# Tuning an antibody Fv against CutA

The starting design is an antibody Fv set against the periplasmic divalent cation tolerance protein CutA from Granulibacter bethesdensis.

Target: MTEEKPVVVYATCADEEEARRIGRALIEACLAACVNMRPHTAIYRWNGQIEEGAEFGLLIKTTASQQEAAMALIRQMHSYELPGILCLHVAGGDPAYLQWICDNAGGQR

Starting design: VH: QVQLQESGPGLVKPSQTLSLTCTVSAYSITSRYGWNWIRQHPGKGLEWIGYIKYDGSTNYNPSLKSRVTISRDTSKNQFSLKLSSVTAADTAVYYCARGGKSRGFASWGQGTTLTVSS VL: DIQMTQSPSSLSASVGDRVTITCRASQNIYSMLAWYQQKPGKVPKPLIYSASSLESGVPSRFSGSGSGTDFTLTISSLQPEDVATYFCHQGFGNTRTFGAGTKLELK

Computed backbone of the complex, before any changes:
């Protein structure tokens, strides 16, 4: 297939340092065009208890062909044995920006 | 802070199964971290044995995999190591440890010495 | 299966010396490397996680560097209490691997 589809992989990290190291690794491995890092507070139930804490989110702009490798790298570098990792479809966007994602994920041709 | 304590028999005869238990306090073994067994032979380095995760699944050191079982009792907040068909080469200090950042080991038990002797 | 080659196996240095210990992974482990200090009869003590981040309470004379396959632990000015065996450890894949250790002694 000559067409690439942009996707966003969303991952949550324990802290800023973890988010930065994973984000850098994804860019260096050519598995993402861009990674946005954002602090957030998570509220969730774990083993019957409601927990709350500061985390960092990663919005990882990549392609459908790279998404599995990107998620695999996140799993391998993550401190949690069950990290929050989601793949989100991109319903649309600015054509030039979508093309930029596709050109810059997966390395040089 | 999480505390880990190893317990076991101290002495095991060759060809038997060694069995160790790690009791964890101040933290649940069903958390998002892995729960590990590590050993150190006399005068030698550290050897990772394996871990058990929040869902009960395990990964083992390939060199020991055929002889290792790690299990847990979540009601007692404990996880255990069984190593079958032991020989003198299995004499070591055995540690339990919680996994953490970079999947290293930030929290360790005090270690328990296990001797394989007839 | 990821192998960790640690060097040197032993070294002697004087108080105040800069000490460097290296560790090489058989494949890319990104930053998934930790360093431990172990004194005789004691449990290993975490020093460094994620290749370069100091554990809480570790003196600032300790530092870690590297990524990928080549990693270094540095003690900028050796103190008598730093006499110990040092281990690196990789946590990247589904397995965990320690280096063989470096025994550090005073001259």
């Amino acid at each position: 297939m000559t067409e690439e589809k942009p996707v966003v992989v969303y991952a949550t990290c324990a802290d800023e340092e973890e988010a930065r190291r994973i984000g850098r690794a994804l860019i260096e491995a050519c598995l993402a065009a861009c990674v946005n890092m954002r602090p957030h507070t998570a509220i969730y139930r774990w083993n019957g208890q409601i927990e709350e804490g500061a985390e960092f989110g990663l919005l990882i702009k990549t392609t459908a062909s790279q998404q599995e490798a990107a998620m695999a790298l996140i799993r391998q570098m993550h401190s949690y044995e069950l990290p929050g990792i989601l793949c989100l479809h991109v319903a649309g966007g600015d054509p030039a920006y979508l093309q930029w994602i596709c050109d810059n994920a997966g390395g040089q041709r | 802070q999480v505390q880990l304590q190893e317990s076991g028999p101290g002495l095991v005869k060759p060809s038997q199964t060694l069995s160790l238990t790690c009791t964890v306090s101040a933290y649940s073994i069903t958390s998002r971290y892995g729960w590990n067994w590590i050993r150190q032979h006399p005068g030698k380095g550290l050897e990772w044995i394996g871990y058990i995760k929040y869902d009960g699944s395990t990964n083992y050191n390939p060199s020991l995999k055929s002889r290792v079982t790690i299990s847990r009792d979540t009601s007692k907040n404990q996880f255990s190591l069984k190593l079958s068909s032991v020989t003198a080469a299995d004499t070591a200090v055995y540690y339990c440890a919680r996994g953490g950042k970079s999947r290293g080991f930030a929290s360790w038990g005090q270690g328990t010495t296990l001797t394989v002797s007839s | 299966d990821i192998q960790m080659t640690q060097s040197p196996s032993s070294l002697s240095a004087s108080v105040g010396d800069r000490v460097t210990i290296t560790c090489r992974a058989s494949q890319n482990i990104y930053s998934m490397l930790a360093w431990y200090q172990q004194k005789p009869g004691k449990v290993p003590k975490p020093l460094i996680y994620s290749a370069s981040s100091l554990e809480s309470g570790v003196p600032s004379r300790f530092s870690g560097s590297g990524s990928g396959t080549d990693f270094t632990l540095t003690i900028s000015s050796l103190q008598p209490e730093d006499v110990a065996t040092y281990f690196c450890h990789q946590g990247f894949g589904n397995t965990r691997t320690f280096g063989a250790g470096t025994k550090l002694e005073l001259k």

Binder residues carry VH or VL and are numbered sequentially along each chain; all others belong to CutA. Every structure and outcome here is computed, and none has been measured.

VH covers CutA's H78–L82 loop and nearby strands. VH R32 lies against Y44, W46 and Y80 and forms a salt bridge with E55, while VH K101 pairs with D15. VL takes the helices, with VL Y30 against A25, L73 and M77, and CDR-L2 hydrogen bonding to E17 and R21. Each candidate is compared with the template, the best design so far.

## 1. VH Y51W/VH R103G/VL Y49F

With VH Y51W/VH R103G/VL Y49F, predicted binding goes down sharply. No reliable pose emerges, so only the old contacts offer clues. Glycine cannot replace VH R103's salt bridge to E81 or its hydrogen bonds to the R75 and H78 backbone. Phenylalanine lacks the hydroxyl VL Y49 offers E17, and tryptophan adds bulk beside E81. Any of these could contribute.

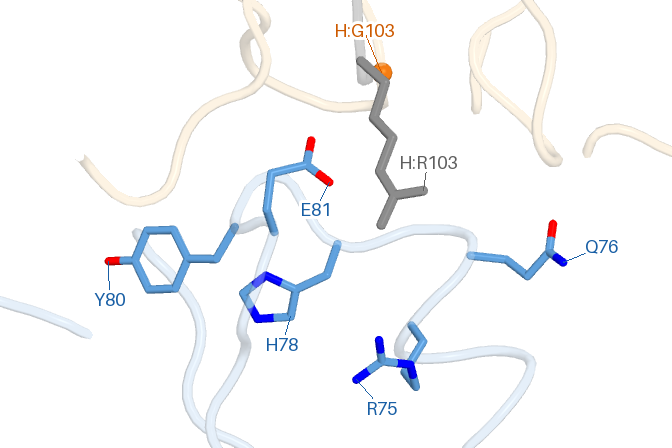
VH R103G near CutA R75, H78 and E81, with the old side chain gray, the new one orange and target residues blue. Dashes in these pictures mark polar contacts in a single prediction; the description keeps to bonds found in a majority of the models.

## 2. VH G104T/VL S53K/VL F92Y

The change is VH G104T/VL S53K/VL F92Y, and the modelled hold is much looser, with no dependable pose. VL S53 hydrogen bonds to E17 and R21, and lysine there might be repelled by the arginine. The other mutations add a hydroxyl near L73 and Q76 and may stiffen CDR-H3.

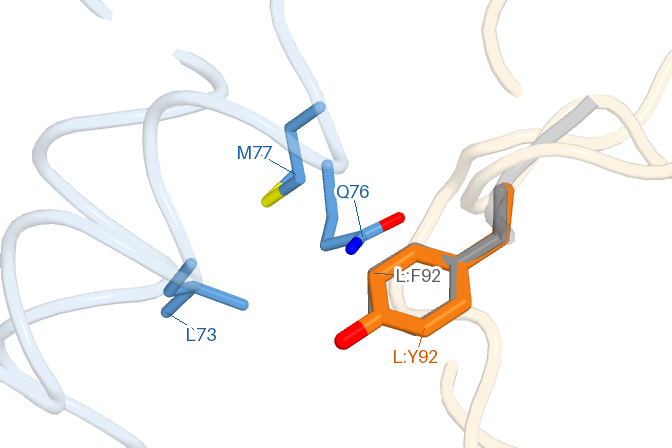
VL F92Y beside CutA L73, Q76 and M77.

## 3. VH Y54I/VL S52D/VL F92E

Here VH Y54I/VL S52D/VL F92E greatly lowers predicted binding. The complex is too uncertain to read, but two aromatic rings are gone: VH Y54 against W46, E81 and L82, and VL F92 against L73 and Q76. Aspartate at VL 52 could in principle pair with R21, but its effect cannot be separated.

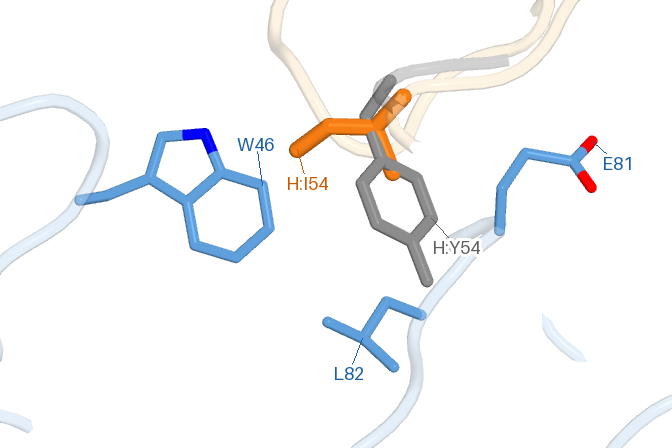
VH Y54I laid onto the template's pose, with CutA W46, E81 and L82.

## 4. VL S50N

If you make VL S50N, expected binding goes down. This CDR-L2 serine sits against R21 and hydrogen bonds to it through its own backbone. Asparagine may fit that spot poorly, though there is no trustworthy pose to check.

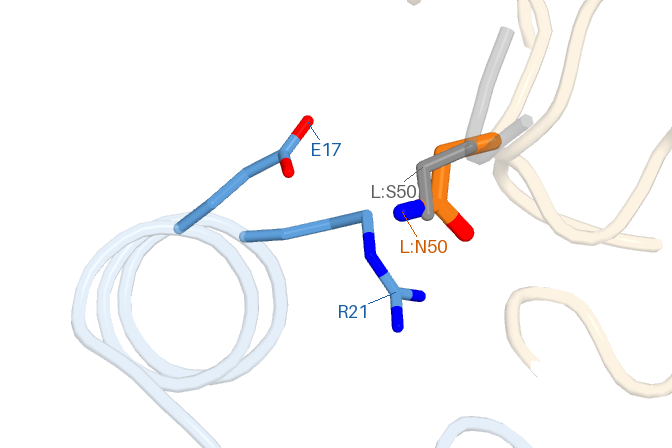
VL S50N next to CutA E17 and R21.

## 5. VH G100D

For VH G100D, computed binding falls steeply and the pose becomes uncertain. The glycine only grazes S79, so lost contacts explain little. CDR-H3 may need its flexibility, or lack room for a charged side chain.

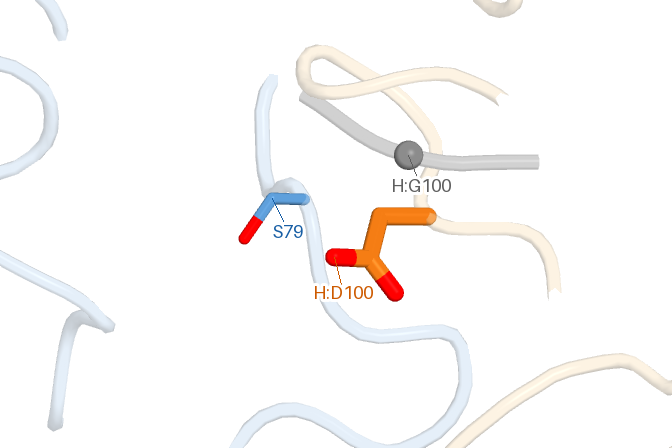
VH G100D near CutA S79.

## 6. VL M32N

Change to VL M32N and the predicted grip is far looser, without a credible pose. The CDR-L1 methionine rests on M77, and short, polar asparagine probably cannot replace that contact.

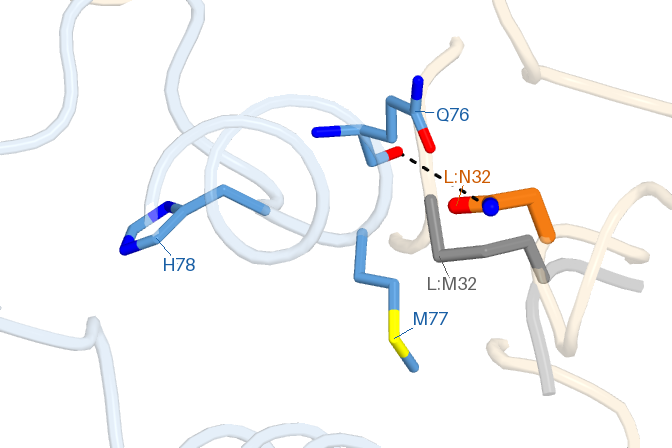
VL M32N with CutA Q76, M77 and H78.

## 7. VH G99E/VL M32I/VL S53R

Here VH G99E/VL M32I/VL S53R cuts modelled binding heavily, leaving the placement unresolved. VH G99 has no stable CutA contact, so glutamate might act through loop shape. Isoleucine shortens the reach toward M77, and arginine at VL 53 brings like charge toward R21. No single mutation can be blamed.

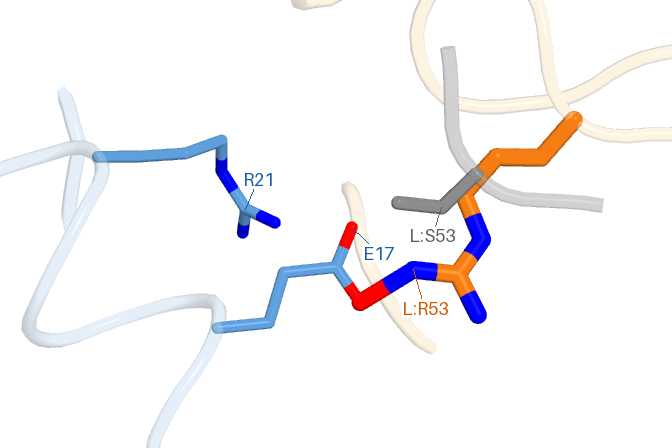
VL S53R beside CutA E17 and R21.

## 8. VH Y51K/VH Y54M/VL F92I

If you make VH Y51K/VH Y54M/VL F92I, predicted binding stays about put. VH K51 forms a salt bridge with E81, which the tyrosine only brushed, while VH R103 loses its own. VH M54 keeps L82 but gives up W46 and E81, and VL I92 keeps Q76 but loses L73. Gains and losses plausibly cancel, and the template stays.

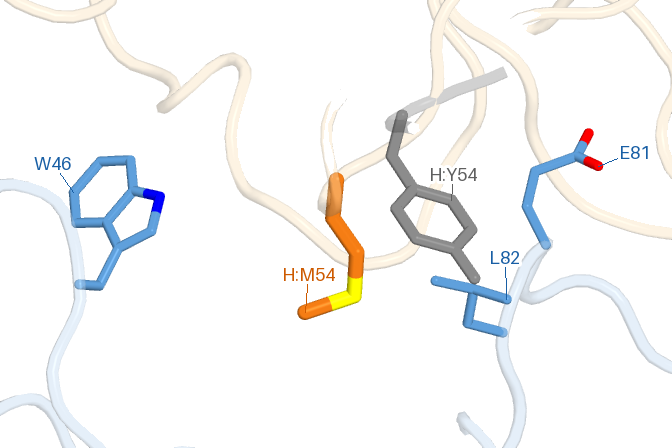
VH Y54M among CutA W46, E81 and L82.

## 9. VL S52G

With VL S52G, expected binding holds roughly steady. The serine's hydrogen bond to R21 disappears, while VL Y49 settles against E17. That bond looks dispensable, but the starting design remains the template.

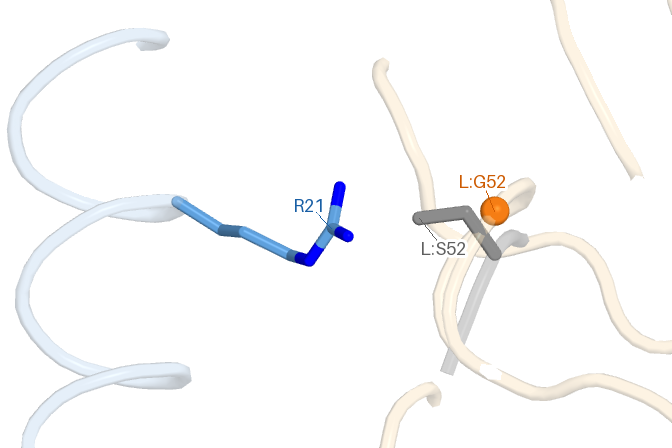
VL S52G near CutA R21.

## 10. VH Y51K

The change is VH Y51K alone, and the computed hold is tighter. The CDR-H2 lysine again turns a glancing contact with E81 into a salt bridge, the likely source of the gain. Hydrogen bonds to R21 shift from VL S52 and VL S53 to VL S50. The result suggests that the other two mutations in candidate 8 together carried a cost. This becomes the template.

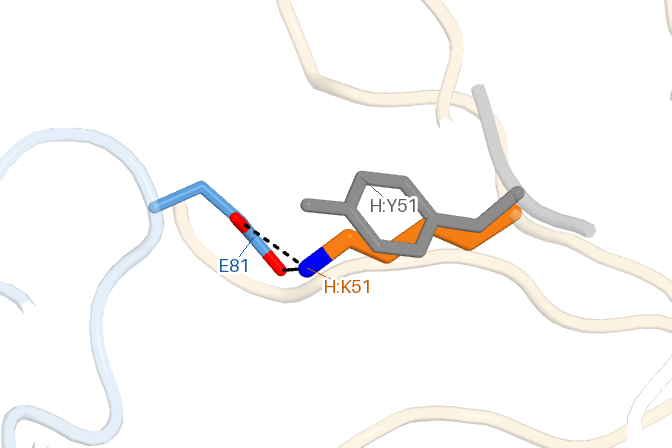
VH Y51K beside CutA E81.

## 11. VL S50T

Here VL S50T keeps predicted binding about steady. Threonine trades the hydrogen bond to R21 for one to E17 while still touching R21. A small hydroxyl side chain seems to suit this spot either way, and the template keeps serine.

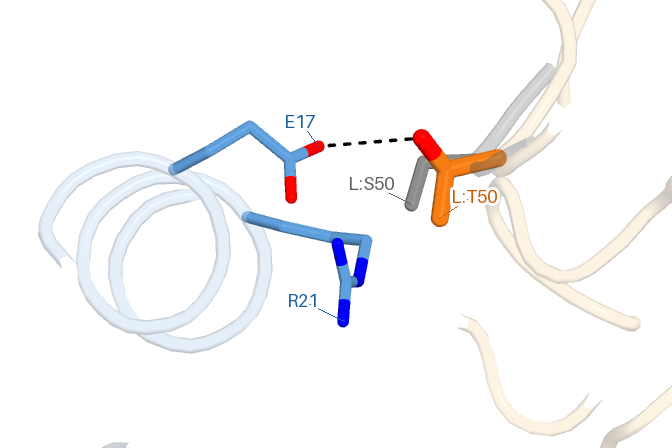
VL S50T with CutA E17 and R21.

## 12. VL M32N

If you make VL M32N on this template, modelled binding goes down. This time there is a readable pose, and asparagine only skims R21, Q76 and M77. New hydrogen bonds from VH S28 and VH K101 apparently fail to compensate, which supports a need for reach at VL 32.

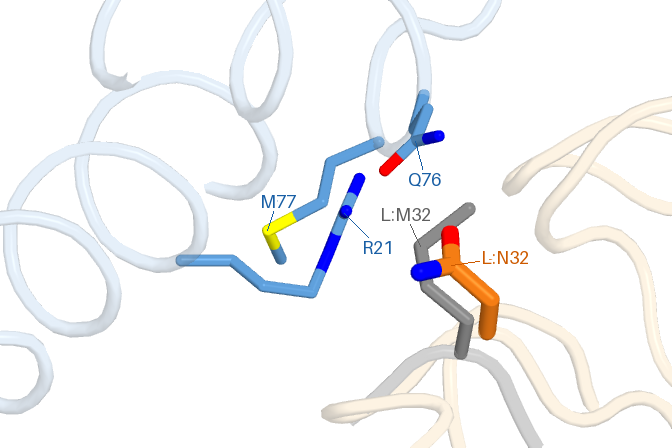
VL M32N near CutA R21, Q76 and M77.

## 13. VL S50L

For VL S50L, predicted binding drops a long way. Leucine touches E17 and R21 but has no polar group to offer either, and the hydrogen bond to R21 goes. Since asparagine also fares badly, both size and hydrogen bonding probably matter.

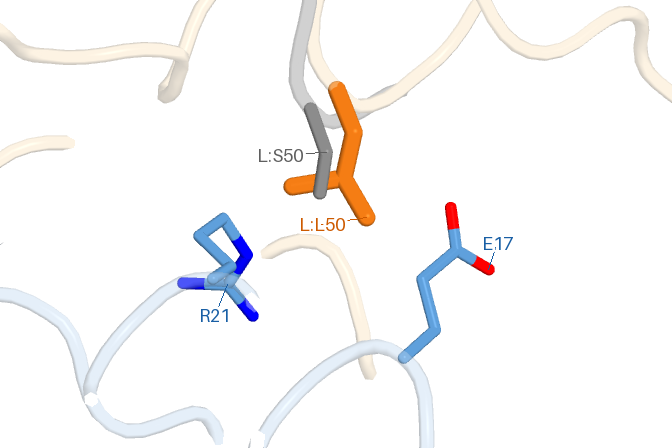
VL S50L against CutA E17 and R21.

## 14. VH G34D/VL Y49R/VL S50R

Change to VH G34D/VL Y49R/VL S50R and the expected hold is much looser, with no convincing pose. VH G34 makes a backbone hydrogen bond to E81, so aspartate would put acid beside acid. The arginines replace residues contacting E17 and R21, and may crowd or repel R21.

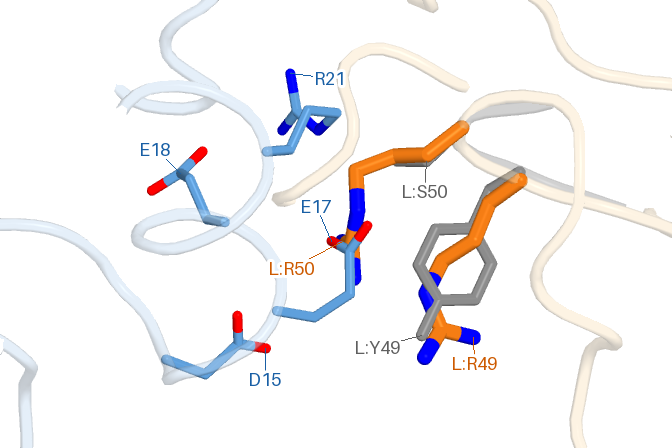
VL Y49R/VL S50R laid onto the template's pose, with CutA D15, E17, E18 and R21.

## 15. VH T30Y

Here VH T30Y raises predicted binding. This CDR-H1 position gives up hydrogen bonding to N47, keeps its backbone bond to W46, and now lays a ring against both. VH R32 also gains a hydrogen bond to Y80. Broader contact with the tryptophan probably outweighs the polar loss, and the mutation joins the template.

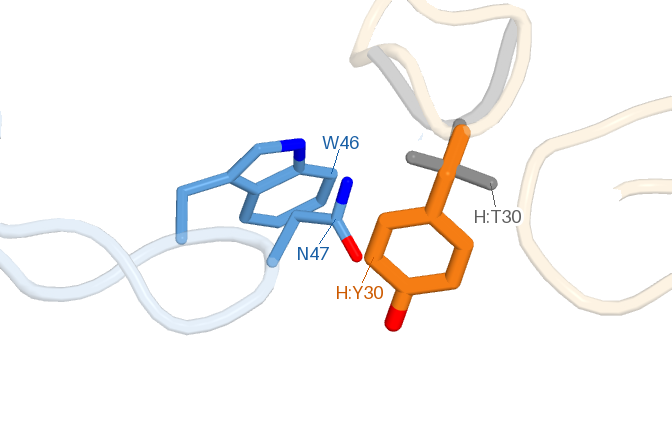
VH T30Y against CutA W46 and N47.

## 16. VH S102G/VL S31D/VL M32R

If you make VH S102G/VL S31D/VL M32R, computed binding goes up. VL D31 adds a salt bridge to R21, which the serine simply leaned on. VL R32 keeps the M77 contact and hydrogen bonds to its backbone, although it brings positive charge near R21, which the aspartate may offset. VH 102 moves from grazing R21 to grazing S79. All three enter the template, and the credit cannot be divided.

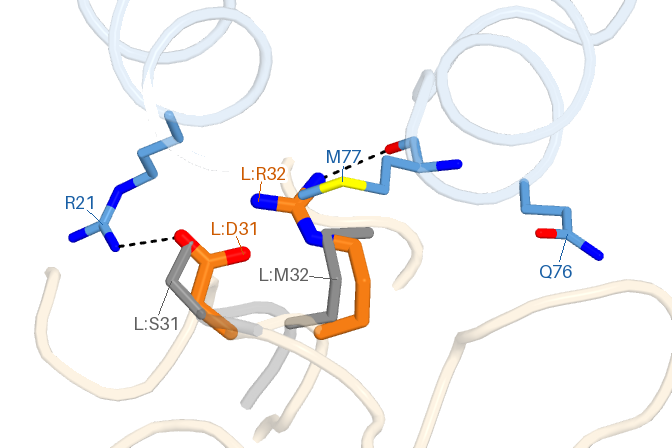
VL S31D/VL M32R with CutA R21, Q76 and M77.

## 17. VH R103Q

With VH R103Q, predicted binding goes down. The arginine lies along Q76, M77 and H78 and hydrogen bonds to the backbone of R75, Q76 and H78. Glutamine keeps the H78 bond and picks up S79 but loses the helix contacts. A helix end exposes carbonyls that probably suit a long, positive donor better, so arginine stays.

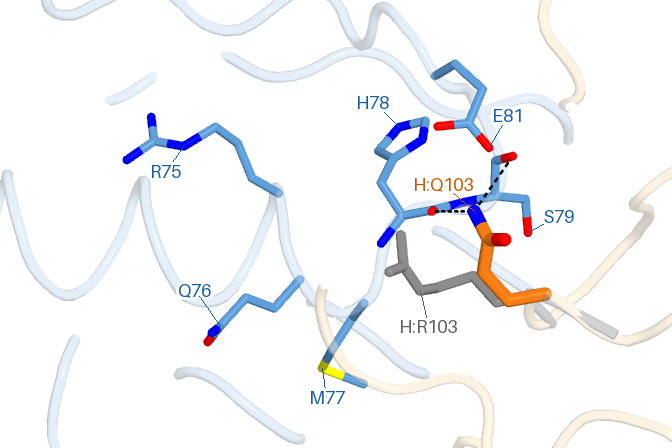
VH R103Q with CutA R75, Q76, M77, H78, S79 and E81.

## The final design

The best design is candidate 16, carrying VH T30Y/VH Y51K/VH S102G/VL S31D/VL M32R. Its predicted binding is far stronger than the start's, and its interface is modelled with confidence.

Final sequence: VH: QVQLQESGPGLVKPSQTLSLTCTVSAYSIYSRYGWNWIRQHPGKGLEWIGKIKYDGSTNYNPSLKSRVTISRDTSKNQFSLKLSSVTAADTAVYYCARGGKGRGFASWGQGTTLTVSS VL: DIQMTQSPSSLSASVGDRVTITCRASQNIYDRLAWYQQKPGKVPKPLIYSASSLESGVPSRFSGSGSGTDFTLTISSLQPEDVATYFCHQGFGNTRTFGAGTKLELK

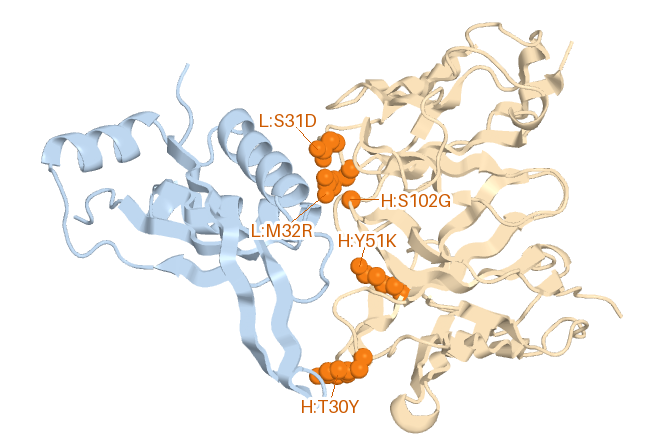
The whole final complex, with CutA pale blue, the Fv pale orange and side chains that differ from the start as orange spheres.

## What CutA wants

The predictions favor lysine at VH 51 for E81, arginine at VH 103 for the backbone around R75–H78, and tyrosine at VH 30 against W46. They favor a small hydroxyl at VL 50 and a long side chain at VL 32 that reaches M77. Aspartate at VL 31 complements R21, though it is only tested in combination.

Rings at VH 33, VH 54, VL 30 and VL 92 supply further packing, while VH R32 and VH K101 pair with E55 and D15. These rest on modelled contacts rather than isolated mutations.

The predictions argue against asparagine or leucine at VL 50, asparagine at VL 32, aspartate at VH 100 and glutamine at VH 103. Extra positive charge in CDR-L2 near R21 also looks risky, although that evidence comes only from combined mutations.